# Reviewing a minibinder against a Bradyrhizobium DUF4440 protein

A tryptophan stands out on the β-sheet face of this DUF4440 domain-containing protein from Bradyrhizobium. It belongs to a largely nonpolar binding site bordered by proline-containing loops, and the binder is a helical miniprotein of 67 residues. Nothing here is measured in a laboratory: structures and outcomes alike are computed predictions.

Target sequence: MKRSVLLALCIPFVFSAPASADDMKQEITKIASVYMDCFSKQDPACIAALYTKDGFIVNPAGKHVITEYYGGAFKAGLTKLEATVDEVWEIDNDTPGAMGKFRVTGKNDKGEPMDTAGVWTAVYVKQDGKWKARMLTAAPLPPKKD

Starting binder sequence: MSESLKSFLRRAYEVIRDFYSEYVDISEDDRRALEEILEEVLSSDDDDPDADVERLFLRMTKVLRSA

The predicted pose of the binder on its target:
């Protein structure tokens, strides 16, 4: 009677391949997609959940707390955000930077259209196995003169 | 400042500058002021990506929006 089952435990080599720029770009693009979805729902807490606890946004007026910034934006009548992720950079190991373009639209309290475009930059960190934005800058184009 | 952070700051500078240049002509004086801003940020003794990006952005947009 043959009953020798030698289970050779091949310990799988879990090669933690470093994240490629393409993998980082995919993950940051998913964050941007959720960001735009949160914006369409006019849900500042949904957007803030994409940031670290101490994360912030900077516009030409300065640094802002995320929930206050977007709460104010929705109160002002902004309803839609379109954003692209154009470039992803490795600043340090596990610290991506990214940049792209945005357009935000809506209507003010007089029913007049609002339509602003610009460029954004952001710095991310990995927190609890997820990429989170630590900070984002938004550089809107100046108002039209004519 | 790490070389990776310097590279990111240079690229952020170029992206912002080039985007605005599609919209408006940047004067020679403003172009020179923008280059000085980048050089000052890159020469910082700190290694604080958030502060460096914030300072670059705020100073650049002040120049680019003053028309």
């Amino acid at each position: 009677m043959k009953r020798s089952v030698l289970l050779a435990l091949c310990i799988p080599f879990v090669f933690s391949a470093p994240a490629s720029a393409d993998d980082m770009k995919q993950e940051i693009t998913k964050i941007a997609s959720v960001y735009m979805d949160c914006f369409s729902k006019q849900d500042p807490a949904c957007i803030a959940a994409l940031y670290t606890k101490d994360g912030f946004i900077v516009n030409p007026a300065g640094k802002h707390v995320i929930t206050e910034y977007y709460g104010g934006a929705f109160k002002a009548g902004l309803t839609k955000l379109e954003a692209t992720v154009d470039e992803v950079w490795e600043i340090d190991n596990d610290t991506p930077g990214a940049m792209g373009k945005f357009r935000v639209t809506g209507k003010n309290d007089k029913g007049e259209p609002m339509d602003t475009a610009g460029v954004w930059t952001a710095v991310y960190v990995k927190q609890d196995g997820k990429w989170k934005a630590r900070m984002l800058t938004a550089a809107p184009l100046p108002p039209k003169k004519d | 400042m790490s070389e990776s952070l310097k590279s990111f700051l240079r690229r952020a500078y170029e992206v912002i500058r080039d985007f605005y240049s599609e919209y408006v002509d940047i004067s020679e004086d403003d172009r020179r002021a923008l280059e000085e801003i980048l050089e000052e940020v890159l020469s910082s003794d700190d290694d604080d990506p958030d502060a460096d990006v914030e300072r670059l952005f705020l100073r650049m947009t002040k120049v680019l929006r003053s028309a």

In the starting model, binder helix 1 sets Phe8 against target Trp89, Ile91 and Met99, while helix 3 runs from target Arg134 to the loops around Pro60 and Pro140. Each candidate is made from, and compared with, the best design so far, called the incumbent.

## Serine 4 to phenylalanine, phenylalanine 19 to tyrosine, tyrosine 23 to threonine, glutamate 54 to glycine

Predicted binding is far weaker with these replacements, and the binder cannot be placed reliably. In the incumbent, Ser4 touches target Ile91, Phe19 and Tyr23 share target Leu141, and Glu54 forms a salt bridge with target Lys63. A buried hydroxyl, a lost ring or a helix-loosening glycine could each contribute, but their effects cannot be separated.

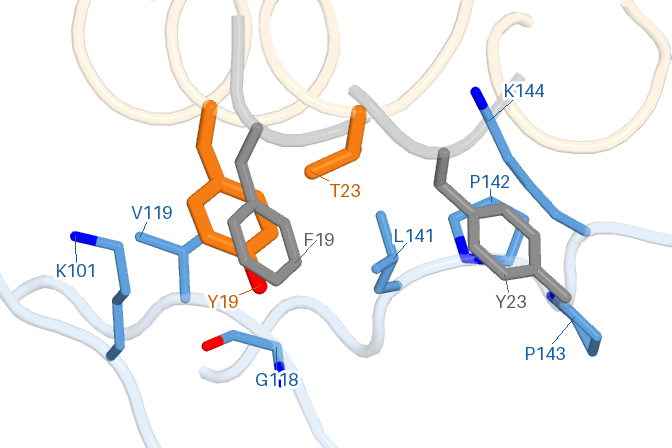
Phenylalanine 19 to tyrosine and tyrosine 23 to threonine, with old side chains gray, new ones orange, and target residues including Lys101, Val119 and Leu141 blue. Throughout, dashed lines are the polar contacts of just the one model drawn; the text counts only contacts that most of the models share.

## Serine 4 to threonine, phenylalanine 8 to valine, aspartate 50 to asparagine, phenylalanine 57 to histidine

This candidate underperforms badly in silico and yields no trustworthy pose. Besides altering Ser4, it shrinks the side chain facing target Trp89, neutralizes the partner of target Arg134 and makes the ring over target Thr137 and Ala139 more polar. Disturbing both contact helices at once may be too much.

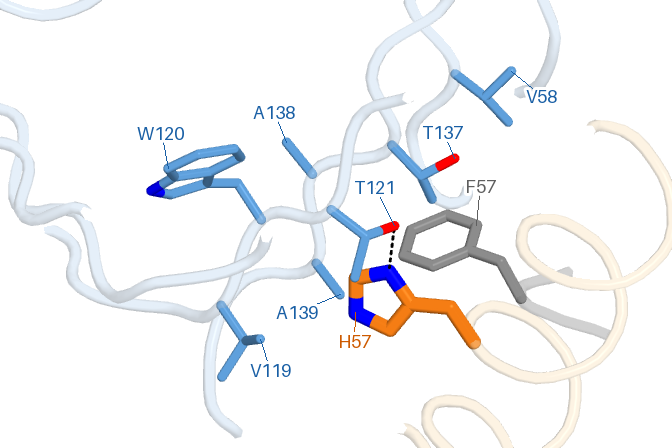
Phenylalanine 57 to histidine, near target Val58, Thr137 and Ala139.

## Glutamate 54 to aspartate

Removing a single methylene is predicted to impair binding severely. On helix 3, Glu54 both rests on target Val58 and pairs with target Lys63, whereas Asp54 keeps only the salt bridge. Charge pairing alone appears insufficient. Aspartate holds its carboxylate nearer the backbone and is a poorer helix former, and either property might matter.

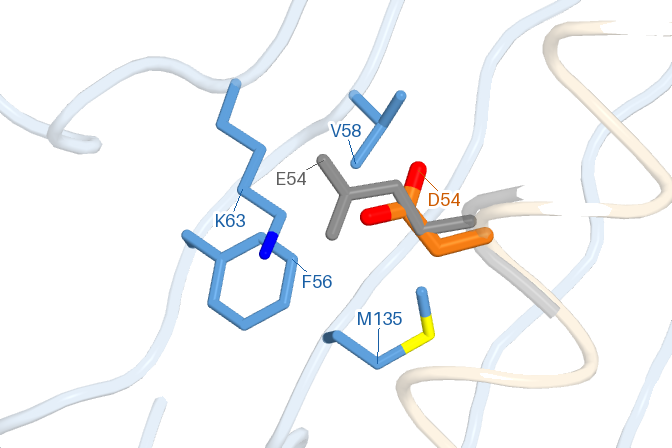
Glutamate 54 to aspartate, with target Phe56, Val58, Lys63 and Met135.

## Serine 7 to asparagine, phenylalanine 19 to leucine, valine 53 to alanine, leucine 58 to phenylalanine

Together these replacements give much weaker predicted binding, with no dependable placement. The incumbent's Ser7 only grazes target Trp89, but Phe19 covers target Gly118 and Val119, Val53 meets target Met135, and Leu58 meets target Val58 and Pro60. Trimming some packing residues while enlarging another plausibly spoils the fit.

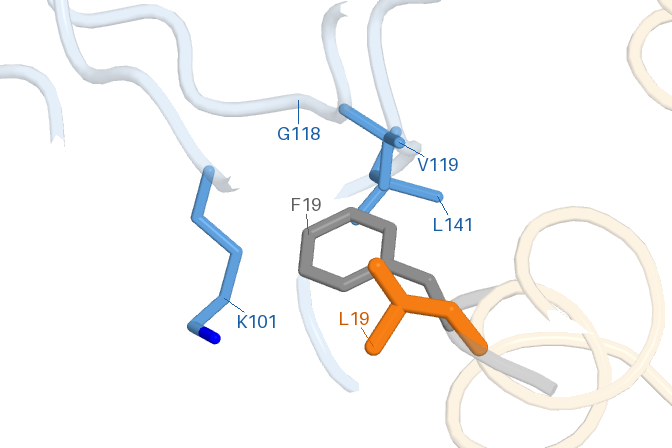
Phenylalanine 19 to leucine, beside target Lys101, Gly118, Val119 and Leu141.

## Arginine 65 to valine

The candidate underperforms by a wide margin in silico. Near the end of helix 3, Arg65 lies against target Pro60 and hydrogen bonds to the backbone of target Pro140 and Leu141. Val65 makes no lasting contact, probably because it is too short to reach these loops and has no side-chain donor.

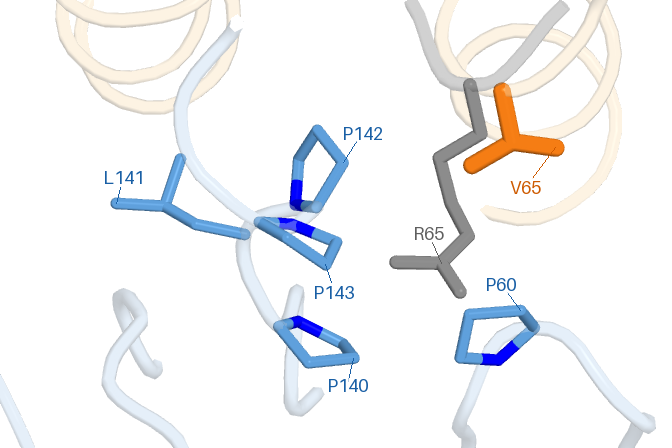
Arginine 65 to valine, with target Pro60, Pro140 and Leu141.

## Phenylalanine 8 to leucine

Predicted binding is weaker with leucine. Phe8 spreads across target Trp89, Ile91, Gly97 and Met99, while Leu8 touches only Ile91 and Val123. Binder Ser4 and Arg11 also lose packing, although Val15 gains target Thr121. A broad, flat ring seems to fill the space above the strand glycine better than a branched chain does.

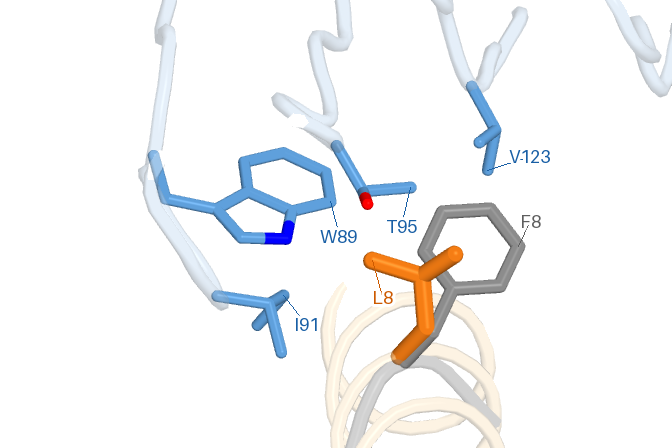
Phenylalanine 8 to leucine, with the old binder laid onto the new pose near target Trp89, Ile91 and Val123.

## Threonine 61 to leucine

This replacement is predicted to improve binding, and the candidate succeeds the starting design as incumbent. Thr61, on helix 3, touches target Pro60; Leu61 keeps that contact and also reaches target Ala139. The longer, nonpolar side chain probably suits the hydrophobic gap between loop and strand. Elsewhere, binder Ser4 gains target Asp92, while Arg11 leaves target Met99 and Phe57 leaves target Pro60.

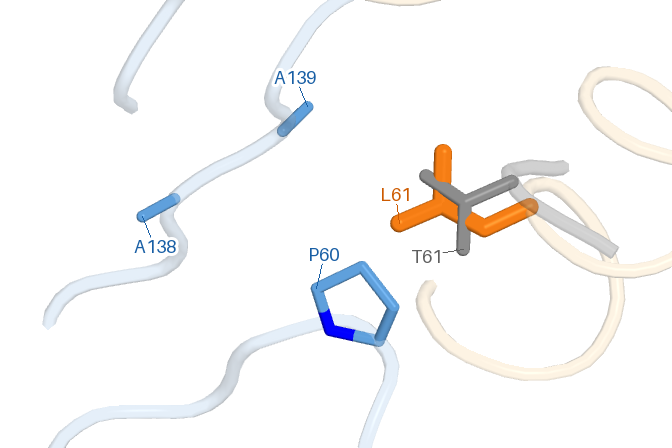
Threonine 61 to leucine, near target Pro60, Ala138 and Ala139.

## Glutamate 54 to aspartate, with Leu61 in place

Predicted binding is again far weaker. The incumbent's Glu54 lies along target Val58 and Lys63 and hydrogen bonds to that lysine's backbone, whereas Asp54 hardly reaches either residue. A new contact between binder Val24 and target Pro142 does not compensate. The repeated result suggests that aspartate itself is the problem.

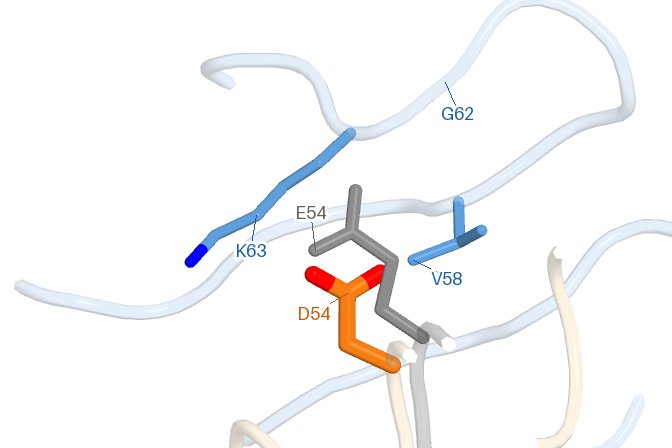
Glutamate 54 to aspartate, beside target Val58, Gly62 and Lys63.

## Tyrosine 23 to methionine, glutamate 54 to aspartate, leucine 58 to methionine, leucine 61 to isoleucine

This set is predicted to impair binding greatly and leaves the pose uncertain. It changes the residue on target Leu141 and much of the helix 3 surface facing the target's Pro60 loop. Asp54 alone already causes a large drop from this incumbent, so little can be concluded about the other replacements.

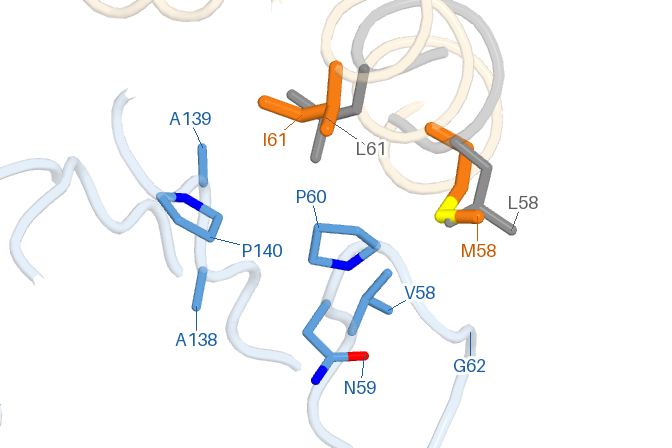
Leucine 58 to methionine and leucine 61 to isoleucine, around target Val58, Pro60, Gly62 and Ala139.

## Phenylalanine 19 to tryptophan

The larger aromatic underperforms in silico. Trp19, on helix 1, retains target Gly118, Val119 and Leu141 but gives up the phenylalanine's contact with Lys101, and binder Ser4 loses target Asp92. The added bulk finds no new partner, suggesting that phenylalanine already matches this patch.

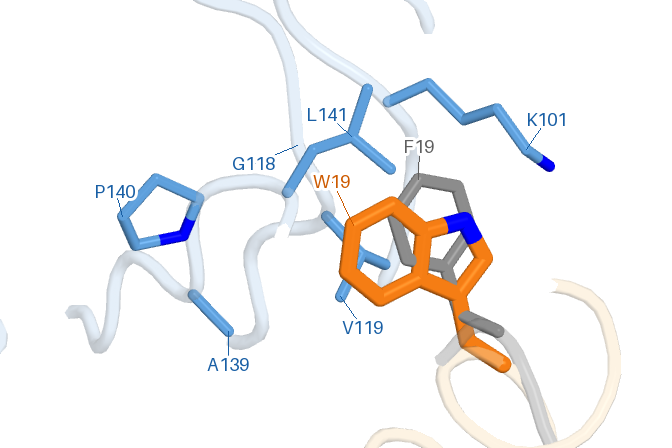
Phenylalanine 19 to tryptophan, with target Lys101, Gly118, Val119 and Leu141.

## Glutamate 54 to alanine

Predicted binding is stronger, and Ala54 joins Leu61 in the incumbent. Alanine still touches target Lys63, but loses the glutamate's hydrogen bond and its contact with target Val58. Binder Phe8 gains target Gly97 and Val53 gains target Phe56, while Ser4 loses target Ile91. The contacts at position 54 do not explain the gain; a small, helix-favoring residue may let the binder settle more snugly.

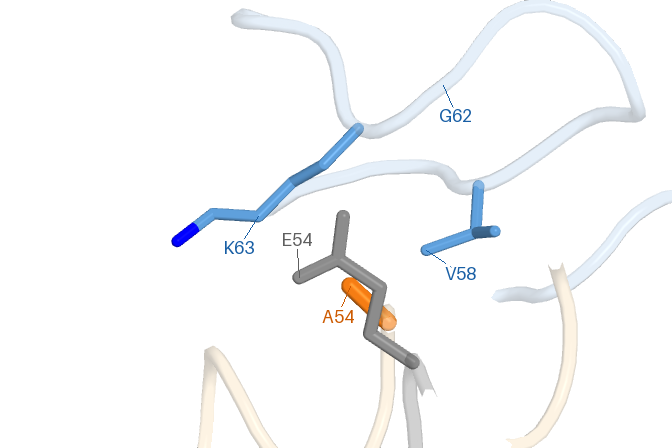
Glutamate 54 to alanine, next to target Val58, Gly62 and Lys63.

## Arginine 65 to tryptophan

Tryptophan is predicted to impair binding sharply in this incumbent. Trp65 preserves the arginine's contact with target Pro60 and its hydrogen bond to the Pro140 backbone, and adds packing from target Pro140 through Pro143. These local contacts do not account for the drop.

Farther away, binder Phe8 loses target Ala122 and Val123, and Ser4 loses a hydrogen bond to target Asp92, though Leu5 and Asp50 gain packing. Accommodating the ring may shift the rest of the binder.

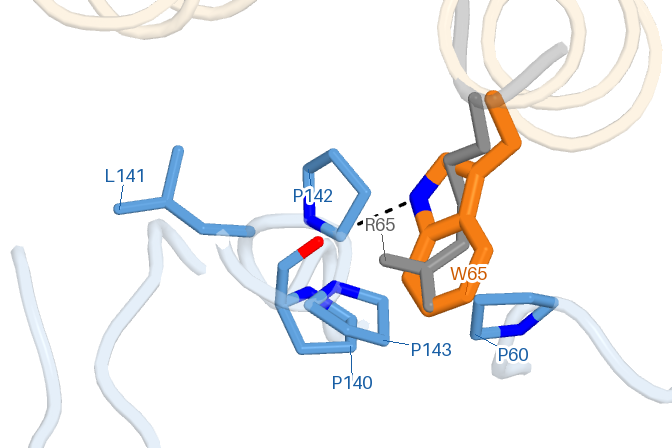
Arginine 65 to tryptophan, with target Pro60 and Pro140 through Pro143.

## Serine 21 to alanine

Predicted binding is essentially unchanged, so the incumbent keeps Ser21. Neither side chain at this helix 1 position makes persistent contact with the target, which fits the neutral result. Neighboring binder Tyr20 gains packing against target Pro140 without evident benefit.

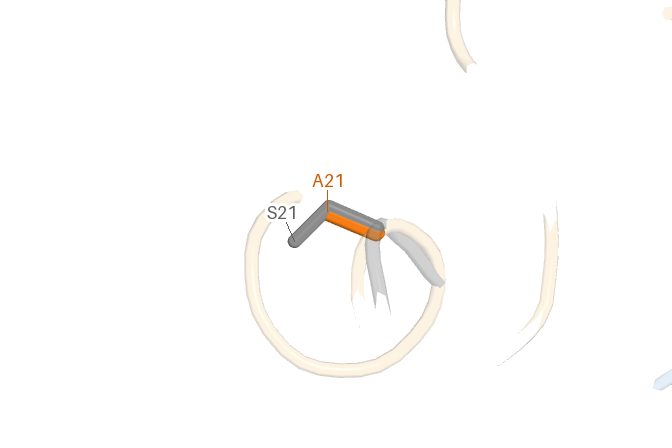
Serine 21 to alanine, with no target residue near enough to draw.

## Aspartate 50 to alanine, phenylalanine 57 to valine, leucine 58 to glutamine, arginine 65 to tryptophan

This candidate outperforms the incumbent in silico, and all four helix 3 replacements carry forward. Ala50 exchanges a salt bridge to target Arg134 and contact with Phe56 for packing against target Val123 and Arg134. Val57 holds target Thr137, as the phenylalanine does. Gln58 keeps target Val58 but releases Pro60 and Gly62. Trp65 again covers target Pro60 and Pro140 through Pro143, retaining the backbone hydrogen bond.

At the binder's N terminus, Ser2 takes over from Ser4 in hydrogen bonding to target Asp92, while Ser4 and Leu5 engage target Ile91.

Since Trp65 alone is strongly unfavorable, its effect depends on its companions. Smaller residues at 50 and 57 may give the helix room to seat the ring, but no single replacement can be credited. Binder Phe8 loses target Ala122 and Val123 here too, so that loss by itself cannot explain the earlier tryptophan result.

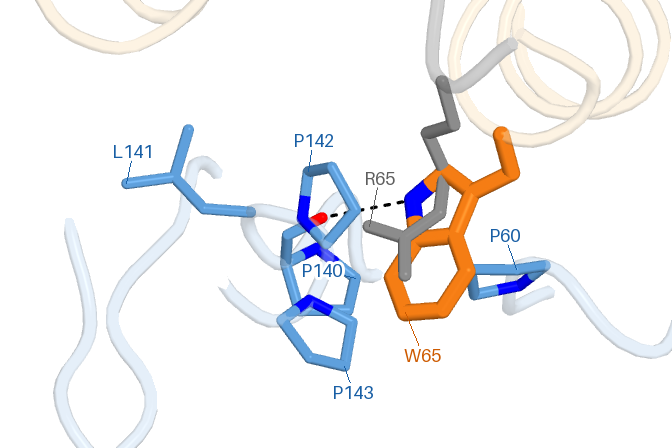
Arginine 65 to tryptophan in the combined candidate, beside target Pro60 and Pro140 through Pro143.

## Phenylalanine 8 to aspartate

Predicted binding is far weaker, and the binder adopts a different pose. The incumbent's Phe8 contacts target Trp89, Ile91, Gly97, Ala98, Met99 and Thr121. Asp8 keeps only Ile91 and sits near the like charge of target Asp92. Lost nonpolar burial plus repulsion would explain why aspartate costs more than leucine does here.

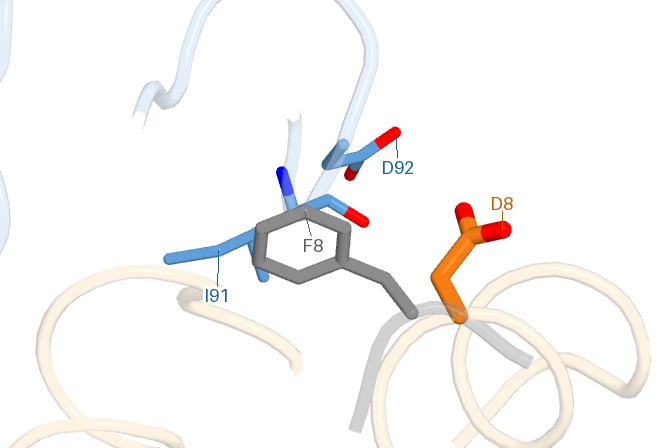
Phenylalanine 8 to aspartate, with the old binder laid onto the new pose beside target Ile91 and Asp92.

## Alanine 54 to glutamine

Glutamine performs about the same in silico and is not adopted. In this incumbent Ala54 touches target Phe56 and Met135, whereas Gln54 touches target Phe56 and Val58. Binder Pro49 gains target Val123, but Ala50 loses its packing and Ser2 its hydrogen bond. The exchanges appear to balance.

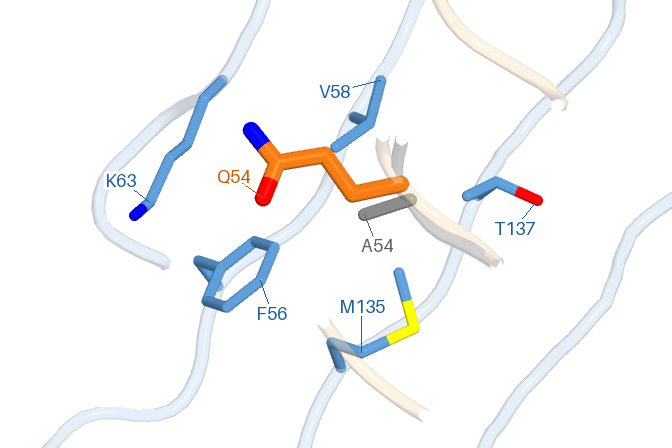
Alanine 54 to glutamine, among target Phe56, Val58, Lys63 and Met135.

## Valine 15 to threonine, isoleucine 16 to valine, tyrosine 20 to phenylalanine, valine 57 to isoleucine

These replacements leave predicted binding about level, and the incumbent stays. Thr15 keeps target Met99 and Val119, Val16 keeps target Ala139 but loses Val119, and Ile57 remains on target Thr137. Phe20 still covers target Ala139 through Pro142, without the tyrosine's hydrogen bond to the Pro140 backbone. In this combination, at least, the ring seems to matter more than its hydroxyl.

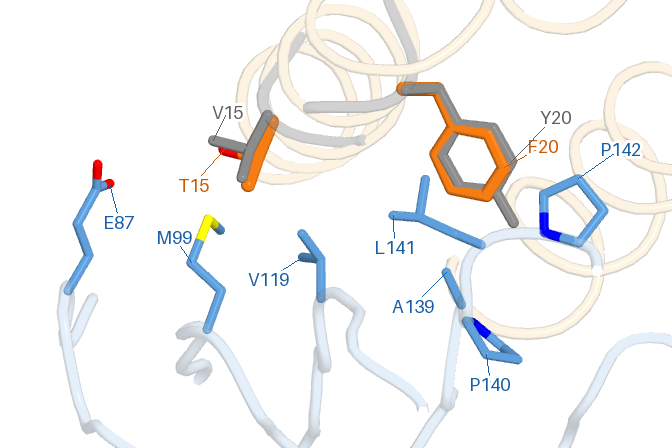
Tyrosine 20 to phenylalanine and valine 15 to threonine, with target Met99, Val119 and Ala139 through Pro142.

## Alanine 54 to glutamate

Restoring glutamate makes no clear difference to predicted binding, so Ala54 remains. Glu54 keeps target Phe56 and trades Met135 for a salt bridge with target Lys63. Binder Ala50 loses target Val123 and Arg134, while Pro49 picks up Val123. Alanine's earlier advantage thus appears to depend on the surrounding helix, and the salt bridge brings no net gain.

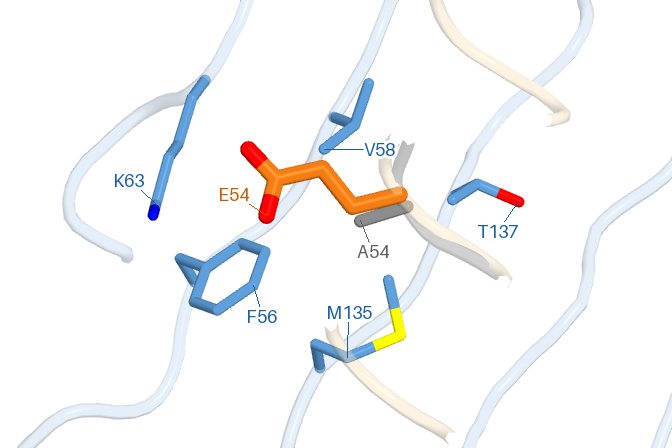
Alanine 54 to glutamate, near target Phe56, Val58, Lys63 and Met135.

## The final design

The best design overall is the candidate that combines aspartate 50 to alanine, phenylalanine 57 to valine, leucine 58 to glutamine and arginine 65 to tryptophan with the inherited threonine 61 to leucine and glutamate 54 to alanine. Its predicted binding is far stronger than the starting design's, and its interface is modelled with confidence. Every retained replacement lies on helix 3.

Final binder sequence: MSESLKSFLRRAYEVIRDFYSEYVDISEDDRRALEEILEEVLSSDDDDPAADVARLVQRMLKVLWSA

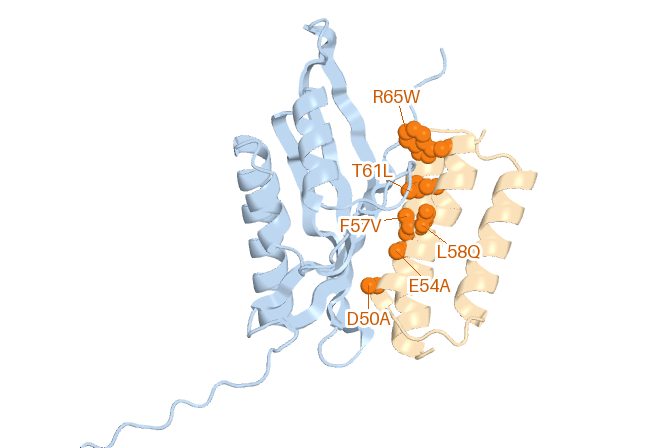
The final complex, with the target pale blue, the binder pale orange and side chains that differ from the start as orange spheres.

## What this target wants from a binder

On helix 1, the predictions favor phenylalanines lying over the target's strand glycines: Phe8 at Gly97, among Trp89, Ile91 and Met99, and Phe19 at Gly118, among Lys101, Val119 and Leu141. Binder Arg11 pairs with target Glu87, and aromatics at 20 and 23 line the target's Leu141 loop, although none of these three is tested alone.

On helix 3, they favor leucine at 61, bridging target Pro60 and Ala139, and a long side chain at 65 that donates a hydrogen bond to the target's Pro140 backbone. Arginine fills that role, while tryptophan is favored only in company with Ala50, Val57 and Gln58. In that setting, position 54 accepts alanine, glutamine or glutamate.

The predictions argue against aspartate at 54, leucine or aspartate at 8, tryptophan at 19 and valine at 65. Extra contacts at one position do not guarantee stronger predicted binding, so a bulky replacement is best judged together with the rest of its helix face.